# Reshaping a minibinder against a tetraphosphatase

Our starting design is an 81-residue minibinder that lays two helices against its target and drapes a tail of aromatic and acidic residues over the neighbouring surface. The target is the symmetrical bis(5'-nucleosyl)-tetraphosphatase from Spirochaetota.

Target sequence: MDSDVKLLKKYLKNKNRISHSVSTAEYMRSFATFYSIDKNNAYFCGLYHDIGKELSGDEILAYVDTFNNRGIFSIDYLDFKKKYPSLLHGVASAEILISEIGLSDKDIITAICSHTLGARGLSRLSKYTFMMDFCEPLRRHEDSVKVFKILTSDKNFDRAYLMTYHYQLKELLDNYKEICLETVEGYNEAKMISCP

Starting binder: GSDDDLIILILMLQILLLAVAEYLIDVINNTGDPEAKALAKSKLDAVIEILEALKELLRELDDDYYGYGYFDYFDDDFDDD

Modelled complex:
């Protein structure tokens, strides 16, 4: 929708990031009802999940502070957010949408907030947003291809969700990167669901 | 370059195939005709195989713009200076 892309362009200037957002929206909408997910909610999450991506670290932190005062999303990234504010661009994105267009759907808000780091207790929409950000077709790494196949060819939502955590955690470990506790909790829950 | 033209063509084809996939999924979800449902499933499987092949072709083109998400942000300096 031209008006929807107009809001996106207010915050994103990089054409590749706009293309990623549109691609994610289209892929999420195309497969949503196969997994009993509302296609309009899926499109919205995909289109706007990265609207805060081009904010500076200080701008992200300011949006995150405003958002946290609302009490909608209970995860506290305090020490982690100070080190890596870019990882919280999803929380900043949710705050932009609340401020700009009065977004009030808590499921959509949560899906956008959690799309980078995951968490335990995510709804189907949140899980879908998390893994589609990783496996949409403009993602060109081998593991993105594997997750896409699990989700679309194998039609195995729970395993695609687990493997999204698996590949991201493996890359973090292999490169000695700090791991967010909420990501680990998301992985453990995904493992329990997929392999009870 | 000629690789850039190929990438654009692949992206355009993906968009068309996504529209077809969405249509086929709507048929699968809403039809009461078992034969129409089975045919739509078979066509959807074929469309998904093509989408997978296009994604693999994009991977073979040397372009690392889109990485692993979470991992990418550790060295991603959104410098606010």
């Amino acid at each position: 929708m031209d008006s929807d892309v107009k809001l996106l362009k207010k915050y994103l200037k990089n054409k590749n990031r706009i293309s990623h957002s549109v691609s994610t929206a289209e892929y999420m909408r195309s497969f949503a009802t196969f997994y009993s997910i509302d296609k309009n909610n899926a499109y919205f999450c995909g289109l706007y999940h990265d609207i805060g991506k081009e904010l500076s670290g200080d701008e992200i932190l300011a949006y995150v502070d405003t958002f946290n005062n609302r009490g909608i999303f209970s995860i506290d990234y305090l020490d982690f957010k100070k080190k890596y504010p870019s990882l919280l661009h999803g929380v900043a994105s949710a705050e932009i949408l609340i401020s700009e267009i009065g977004l009030s759907d808590k499921d959509i808000i949560t899906a956008i907030c959690s799309h980078t780091l995951g968490a335990r207790g995510l709804s189907r929409l949140s899980k879908y947003t998390f893994m589609m950000d990783f496996c949409e077709p403009l993602r060109r790494h081998e593991d993105s291809v594997k997750v896409f196949k699990i989700l679309t060819s194998d039609k195995n939502f729970d395993r695609a969700y687990l493997m999204t955590y698996h590949y991201q955690l493996k890359e973090l470990l292999d490169n000695y990167k700090e791991i967010c506790l909420e990501t680990v909790e998301g992985y453990n829950e995904a493992k329990m669901i997929s392999c009870p | 370059g000629s690789d850039d033209d190929l990438i654009i063509l692949i992206l355009m084809l993906q968009i068309l195939l996504l529209a077809v996939a969405e249509y086929l999924i709507d048929v699968i979800n809403n039809t009461g005709d078992p034969e129409a449902k089975a045919l739509a499933k078979s066509k959807l499987d074929a469309v998904i195989e093509i989408l997978e092949a296009l994604k693999e072709l994009l991977r073979e083109l040397d372009d690392d713009y889109y990485g692993y998400g979470y991992f990418d942000y550790f060295d991603d300096d959104f410098d606010d200076d």

The binder's first helix runs along target residues E26 to F34, the second crosses target V145 and F148, and the tail reaches target L87 and L172. All structures and binding changes here are computed predictions, with nothing measured at the bench.

Each mutant is made from the current lead, the best design so far, and replaces it only if it does better. Substitutions are always in the binder, and the residues they contact belong to the target.

## 1. I15F + Y73P

I15, in the first helix, grazes target E26. In the tail, Y73 hydrogen-bonds to K53 and rests against S86, L87, H89 and T116. The modelled interface improves, and both substitutions are kept. F15 lies against S23 and E26, while P73 has no lasting partner and binder D72 gains a salt bridge to K53. The added ring or a rearranged tail could be responsible.

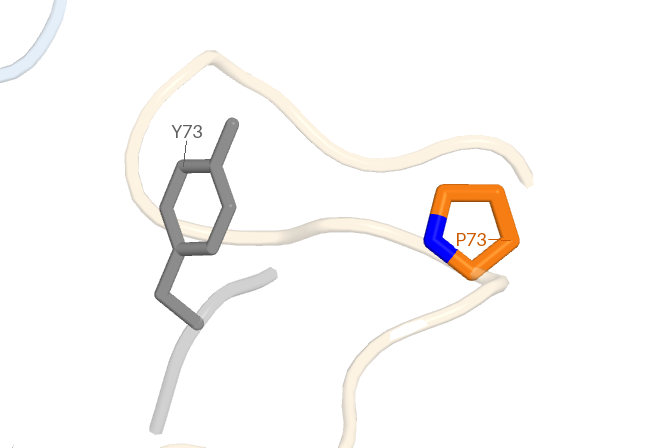
Y73P, with the old side chain gray and the new one orange; target residues, blue in these close-ups, are too distant to appear here. Each close-up shows one of several predicted models, with close polar atoms joined by dashes; the text follows the consensus of the predictions, so the two can differ.

## 2. I7L + D72V

I7, in the first helix, has no stable contact, whereas tail residue D72 forms salt bridges with target R17 and K53. Here the modelled interface deteriorates. The binder shifts, with V72 against E171 and L172 and L7 just reaching R140. Losing the charge pairs is the likelier cause.

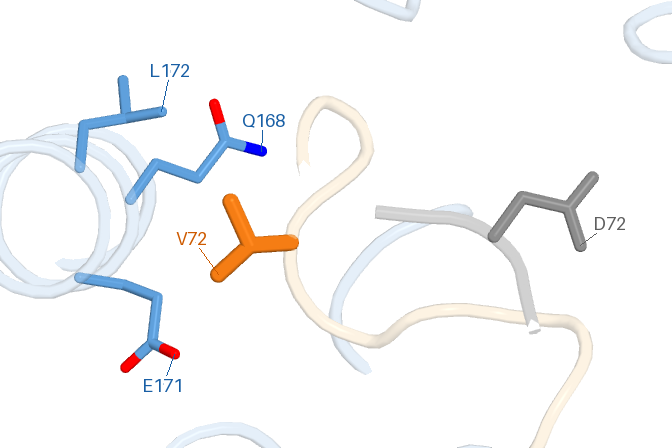
D72V with target Q168, E171 and L172.

## 3. E52I

E52, in the second helix, leans on target F148 and K149 and hydrogen-bonds to S153. With isoleucine, the modelled interface improves, giving a new current lead. I52 keeps F148 and K149 without the hydrogen bond. A nonpolar side chain probably suits that aromatic ring and the lysine's hydrocarbon stem better.

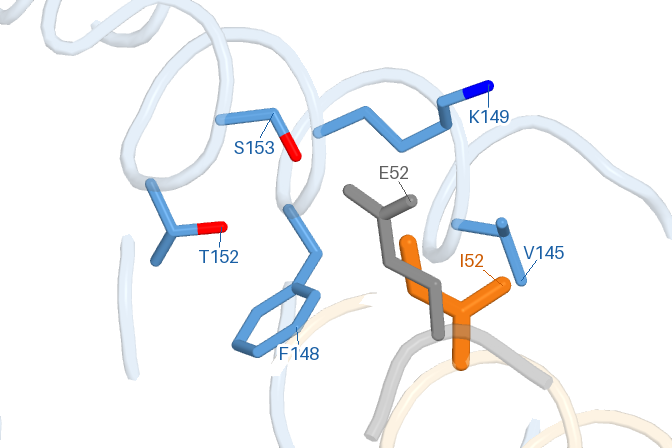
E52I with target F148, K149 and S153.

## 4. Q14L

Q14, in the first helix, hydrogen-bonds to target Y27. The modelled interface deteriorates when leucine takes its place. L14 meets P137, which in this setting apparently fails to repay the lost bond.

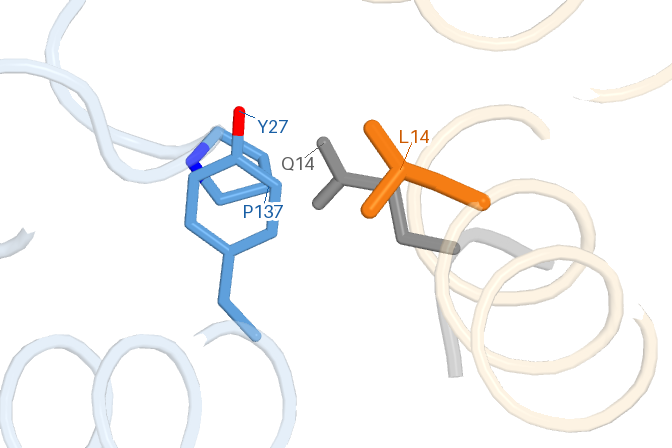
Q14L with target Y27 and P137.

## 5. L18A + K55M + L58F

L18, in the first helix, covers target E26, Y27 and S30. In the second, K55 hydrogen-bonds to S144 and the backbone of C135 and E136, and L58 skims L138. The modelled interface is essentially unchanged, so the current lead stays. A18 loses E26, M55 lies against P137, V145 and F148, and F58 meets L138 and R140. New packing may offset the lost contacts.

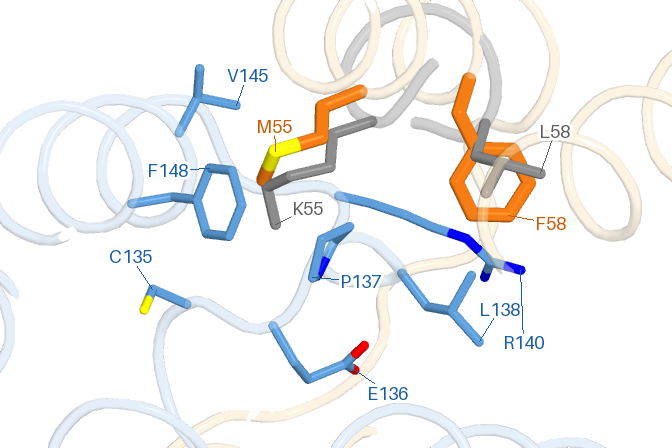
K55M + L58F with target C135 to L138, R140, V145 and F148.

## 6. R59H

R59, in the second helix, rests along target R140 and H141. In this mutant the modelled interface deteriorates. H59 touches H141 and E142 and hydrogen-bonds to the R140 backbone, so the local contacts offer no clear explanation.

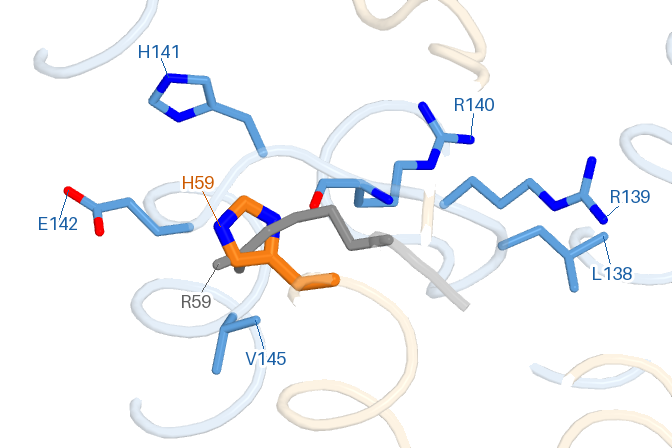
R59H with target R140, H141 and E142.

## 7. D77E

Tail residue D77 touches target P85 and hydrogen-bonds to S86. The modelled interface holds steady, and the substitution is dropped. E77 keeps the charge and a bond to S86 while reaching Y84, suggesting that either acid fits.

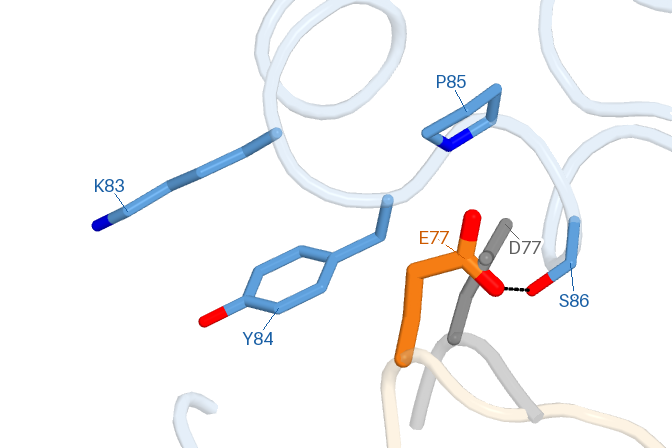
D77E with target Y84, P85 and S86.

## 8. L18A + D72T

L18 sits on target E26, Y27 and S30, and D72 pairs with K53. The modelled interface deteriorates. A18 gives up E26, and T72 finds no regular partner. As in mutant 2, the missing salt bridge is a suspect, though neither mutant changes D72 alone.

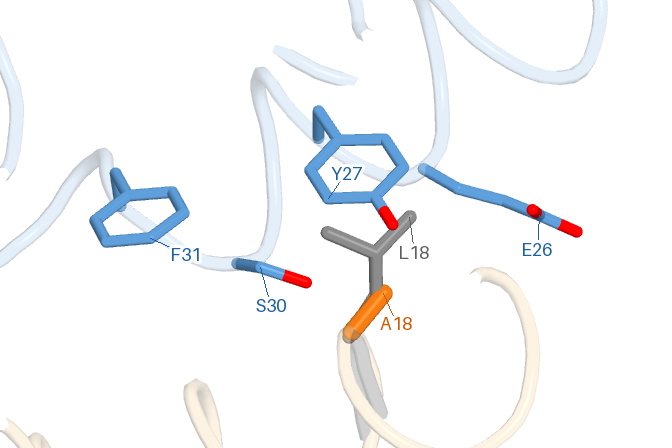
L18A with target E26, Y27, S30 and F31.

## 9. K55Q + Y70E

K55 bonds to target C135, E136 and S144. Tail residue Y70 nestles among F80, L87, L117 and L172 and hydrogen-bonds to T183. The modelled interface deteriorates sharply, and the binder shifts. Q55 still bonds to the target backbone, but E70 merely brushes K177, and binder F71 loses L172 and K177. Putting a charge in place of a ring in a hydrophobic pocket probably does most of the damage.

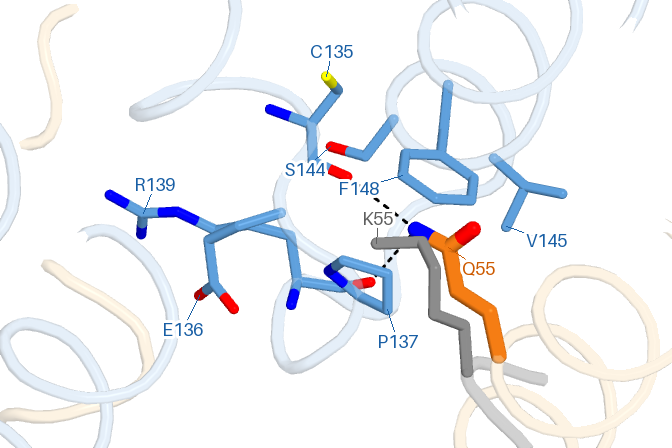
K55Q with target C135, P137, R139 and V145.

## 10. L51Y

L51, in the second helix, touches target F148. Tyrosine makes the modelled interface deteriorate severely. Y51 keeps F148 and adds P137, but binder F15, L18 and L44 lose contact with S23, E26 and F34, respectively. The larger ring may disturb how both helices sit.

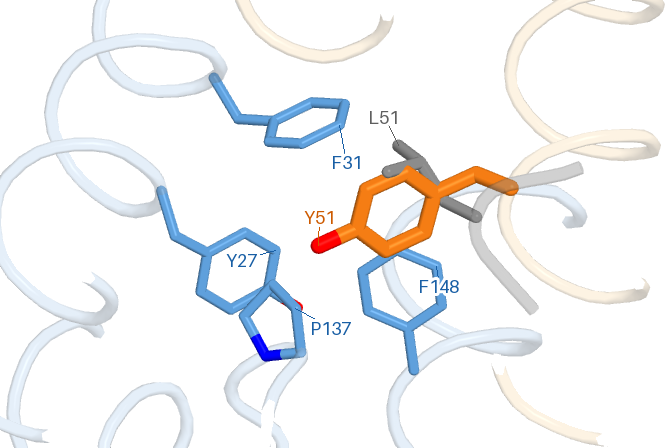
L51Y with target Y27, F31, P137 and F148.

## 11. L18P + L58F

L18 contacts target E26, Y27 and S30, while L58 only just reaches L138. We see little change in the modelled interface, and neither substitution is kept. P18 retains Y27 and the backbone bond to S30, and F58 covers L138 and R140. Proline usually strains a helix, so any cost seems small or compensated.

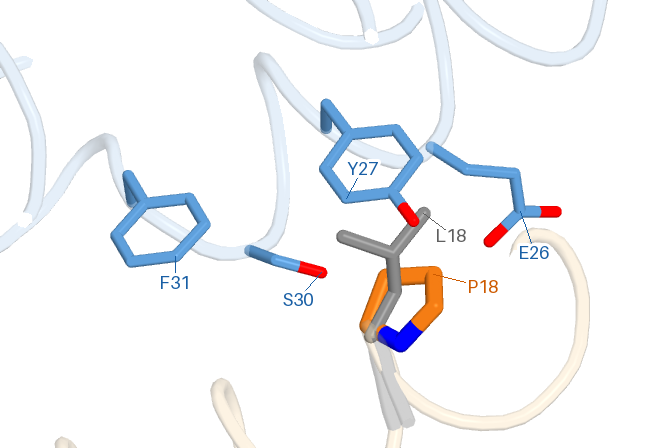
L18P with target E26, Y27, S30 and F31.

## 12. E22A + Y65F

E22, in the first helix, makes salt bridges with target R29 and K39, and tail residue Y65 rests on L138. With this pair, the modelled interface deteriorates. A22 retains only S30, and F65 grazes H141. The lost charge pairs, the lost tail contact or both could explain it.

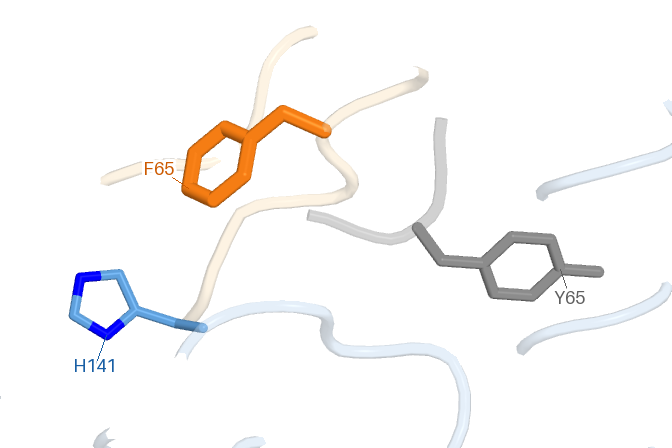
Y65F with target H141.

## 13. F15H + I52E + Y68V

F15 lies on target S23 and E26, I52 on F148 and K149, and tail residue Y68 lightly touches R139 and Q168. The modelled interface deteriorates markedly. H15 loses S23 but hydrogen-bonds to E26, E52 regains S153, and V68 meets F134 and H141. Undoing mutant 3 probably contributes, but the shares of the other substitutions are unresolved.

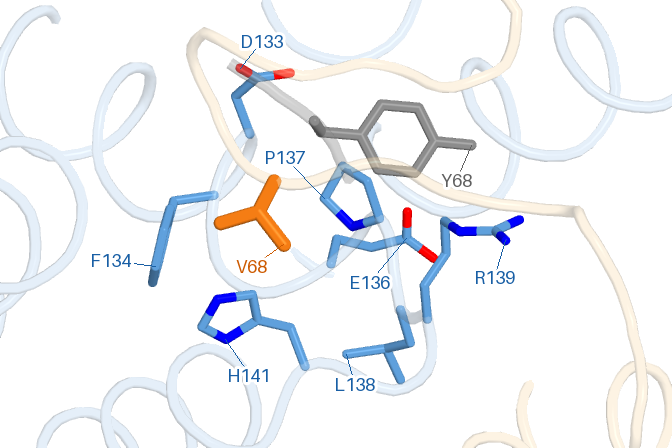
Y68V with target F134, R139 and H141.

## 14. Q14L + L18A + K55M

Q14 bonds to target Y27, L18 covers E26, Y27 and S30, and K55 bonds to C135, E136 and S144. The modelled interface improves, and all three substitutions enter the current lead. L14 contacts P137 and L138, and its backbone bonds to Y27. A18 keeps Y27 and S30, while M55 settles against P137, V145 and F148.

Recall that Q14L alone is harmful, and the other two bring no gain alongside L58F. Perhaps the small alanine lets the helix settle so that L14 and M55 form a shared nonpolar surface around target P137.

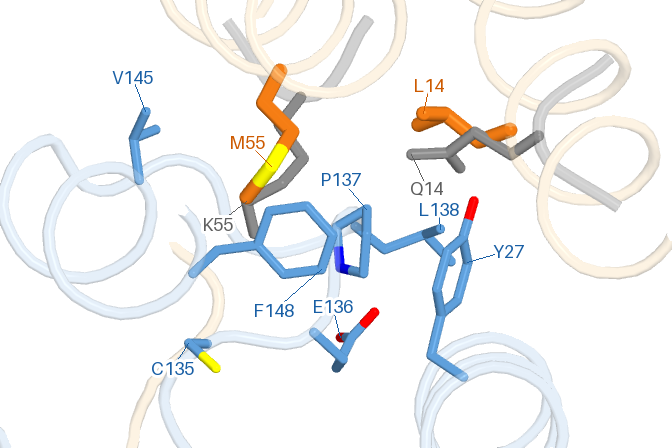
Q14L + K55M with target Y27, P137, L138, V145 and F148.

## 15. F74Y

Tail residue F74 now has no persistent contact. The modelled interface stays level, so phenylalanine remains. Y74 reaches target L87, L117 and L172 and hydrogen-bonds to T183 and the C180 backbone. Binder Y70 already uses that pocket in the current lead, which may explain the lack of gain.

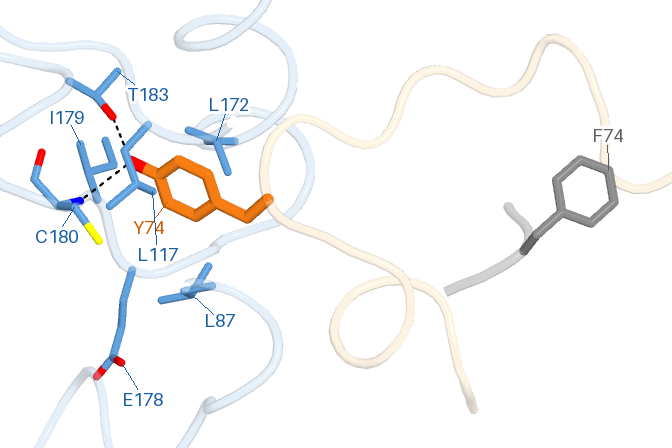
F74Y with target L87, L117, L172, C180 and T183.

## 16. A18Y

A18 touches target Y27 and bonds through its backbone to S30. With tyrosine, the modelled interface is much the same, and alanine stays. Y18 adds hydrogen bonds to E26 and Y27, while binder L11 loses L138, possibly an even trade.

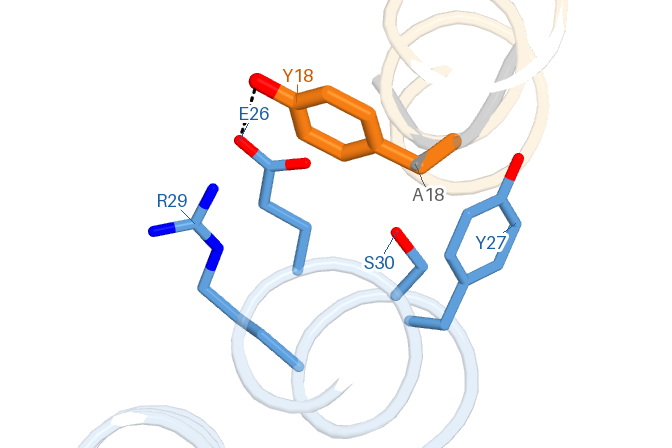
A18Y with target E26, Y27, R29 and S30.

## 17. D75L

D75, in the tail, has no consistent partner. The modelled interface neither improves nor deteriorates appreciably, so the current lead stands. L75 touches target K53, a contact that appears to add little.

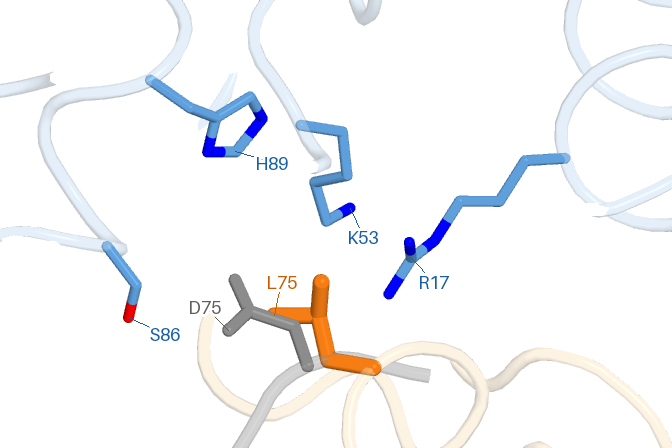
D75L with target R17, K53, S86 and H89.

## What this target wants

The best design is mutant 14, carrying Q14L + I15F + L18A + E52I + K55M + Y73P. Its modelled interface is far better than the starting one and is predicted with confidence.

Final binder: GSDDDLIILILMLLFLLAAVAEYLIDVINNTGDPEAKALAKSKLDAVIEILIALMELLRELDDDYYGYGYFDPFDDDFDDD

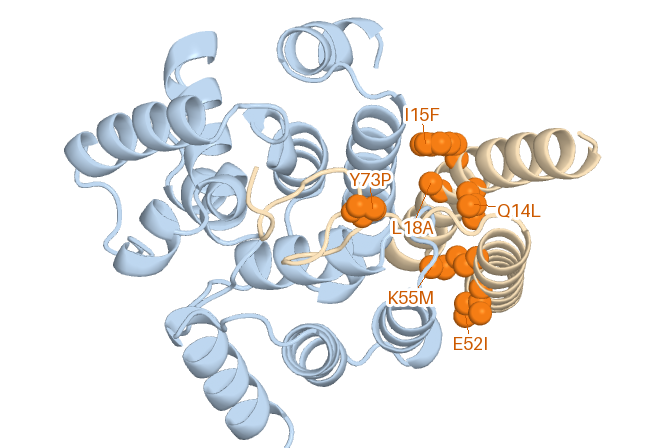
The final complex, with the target pale blue, the binder pale orange and the side chains that differ from the start as orange spheres.

The predictions favor a largely nonpolar face on the binder's helices: F15 against target S23 and E26, I52 against F148 and K149, and L14 and M55 around P137, introduced together with A18. Binder I25 and I48 cover target F31, though neither is varied here. In the tail, the predictions favor keeping aromatic Y70 among target L87, L117 and L172. Acids facing basic target residues also appear useful, with binder E22 beside R29 and K39 and, in earlier leads, D72 beside K53. The evidence for positions 15, 22, 70 and 72 comes only from combined substitutions.

The predictions argue against tyrosine at binder position 51, histidine at 59, glutamate at 52 and probably at 70, and leucine at 14 on its own. Position 18 accepts varied side chains, and the extra contacts made at 74 and 75 bring no predicted gain in binding.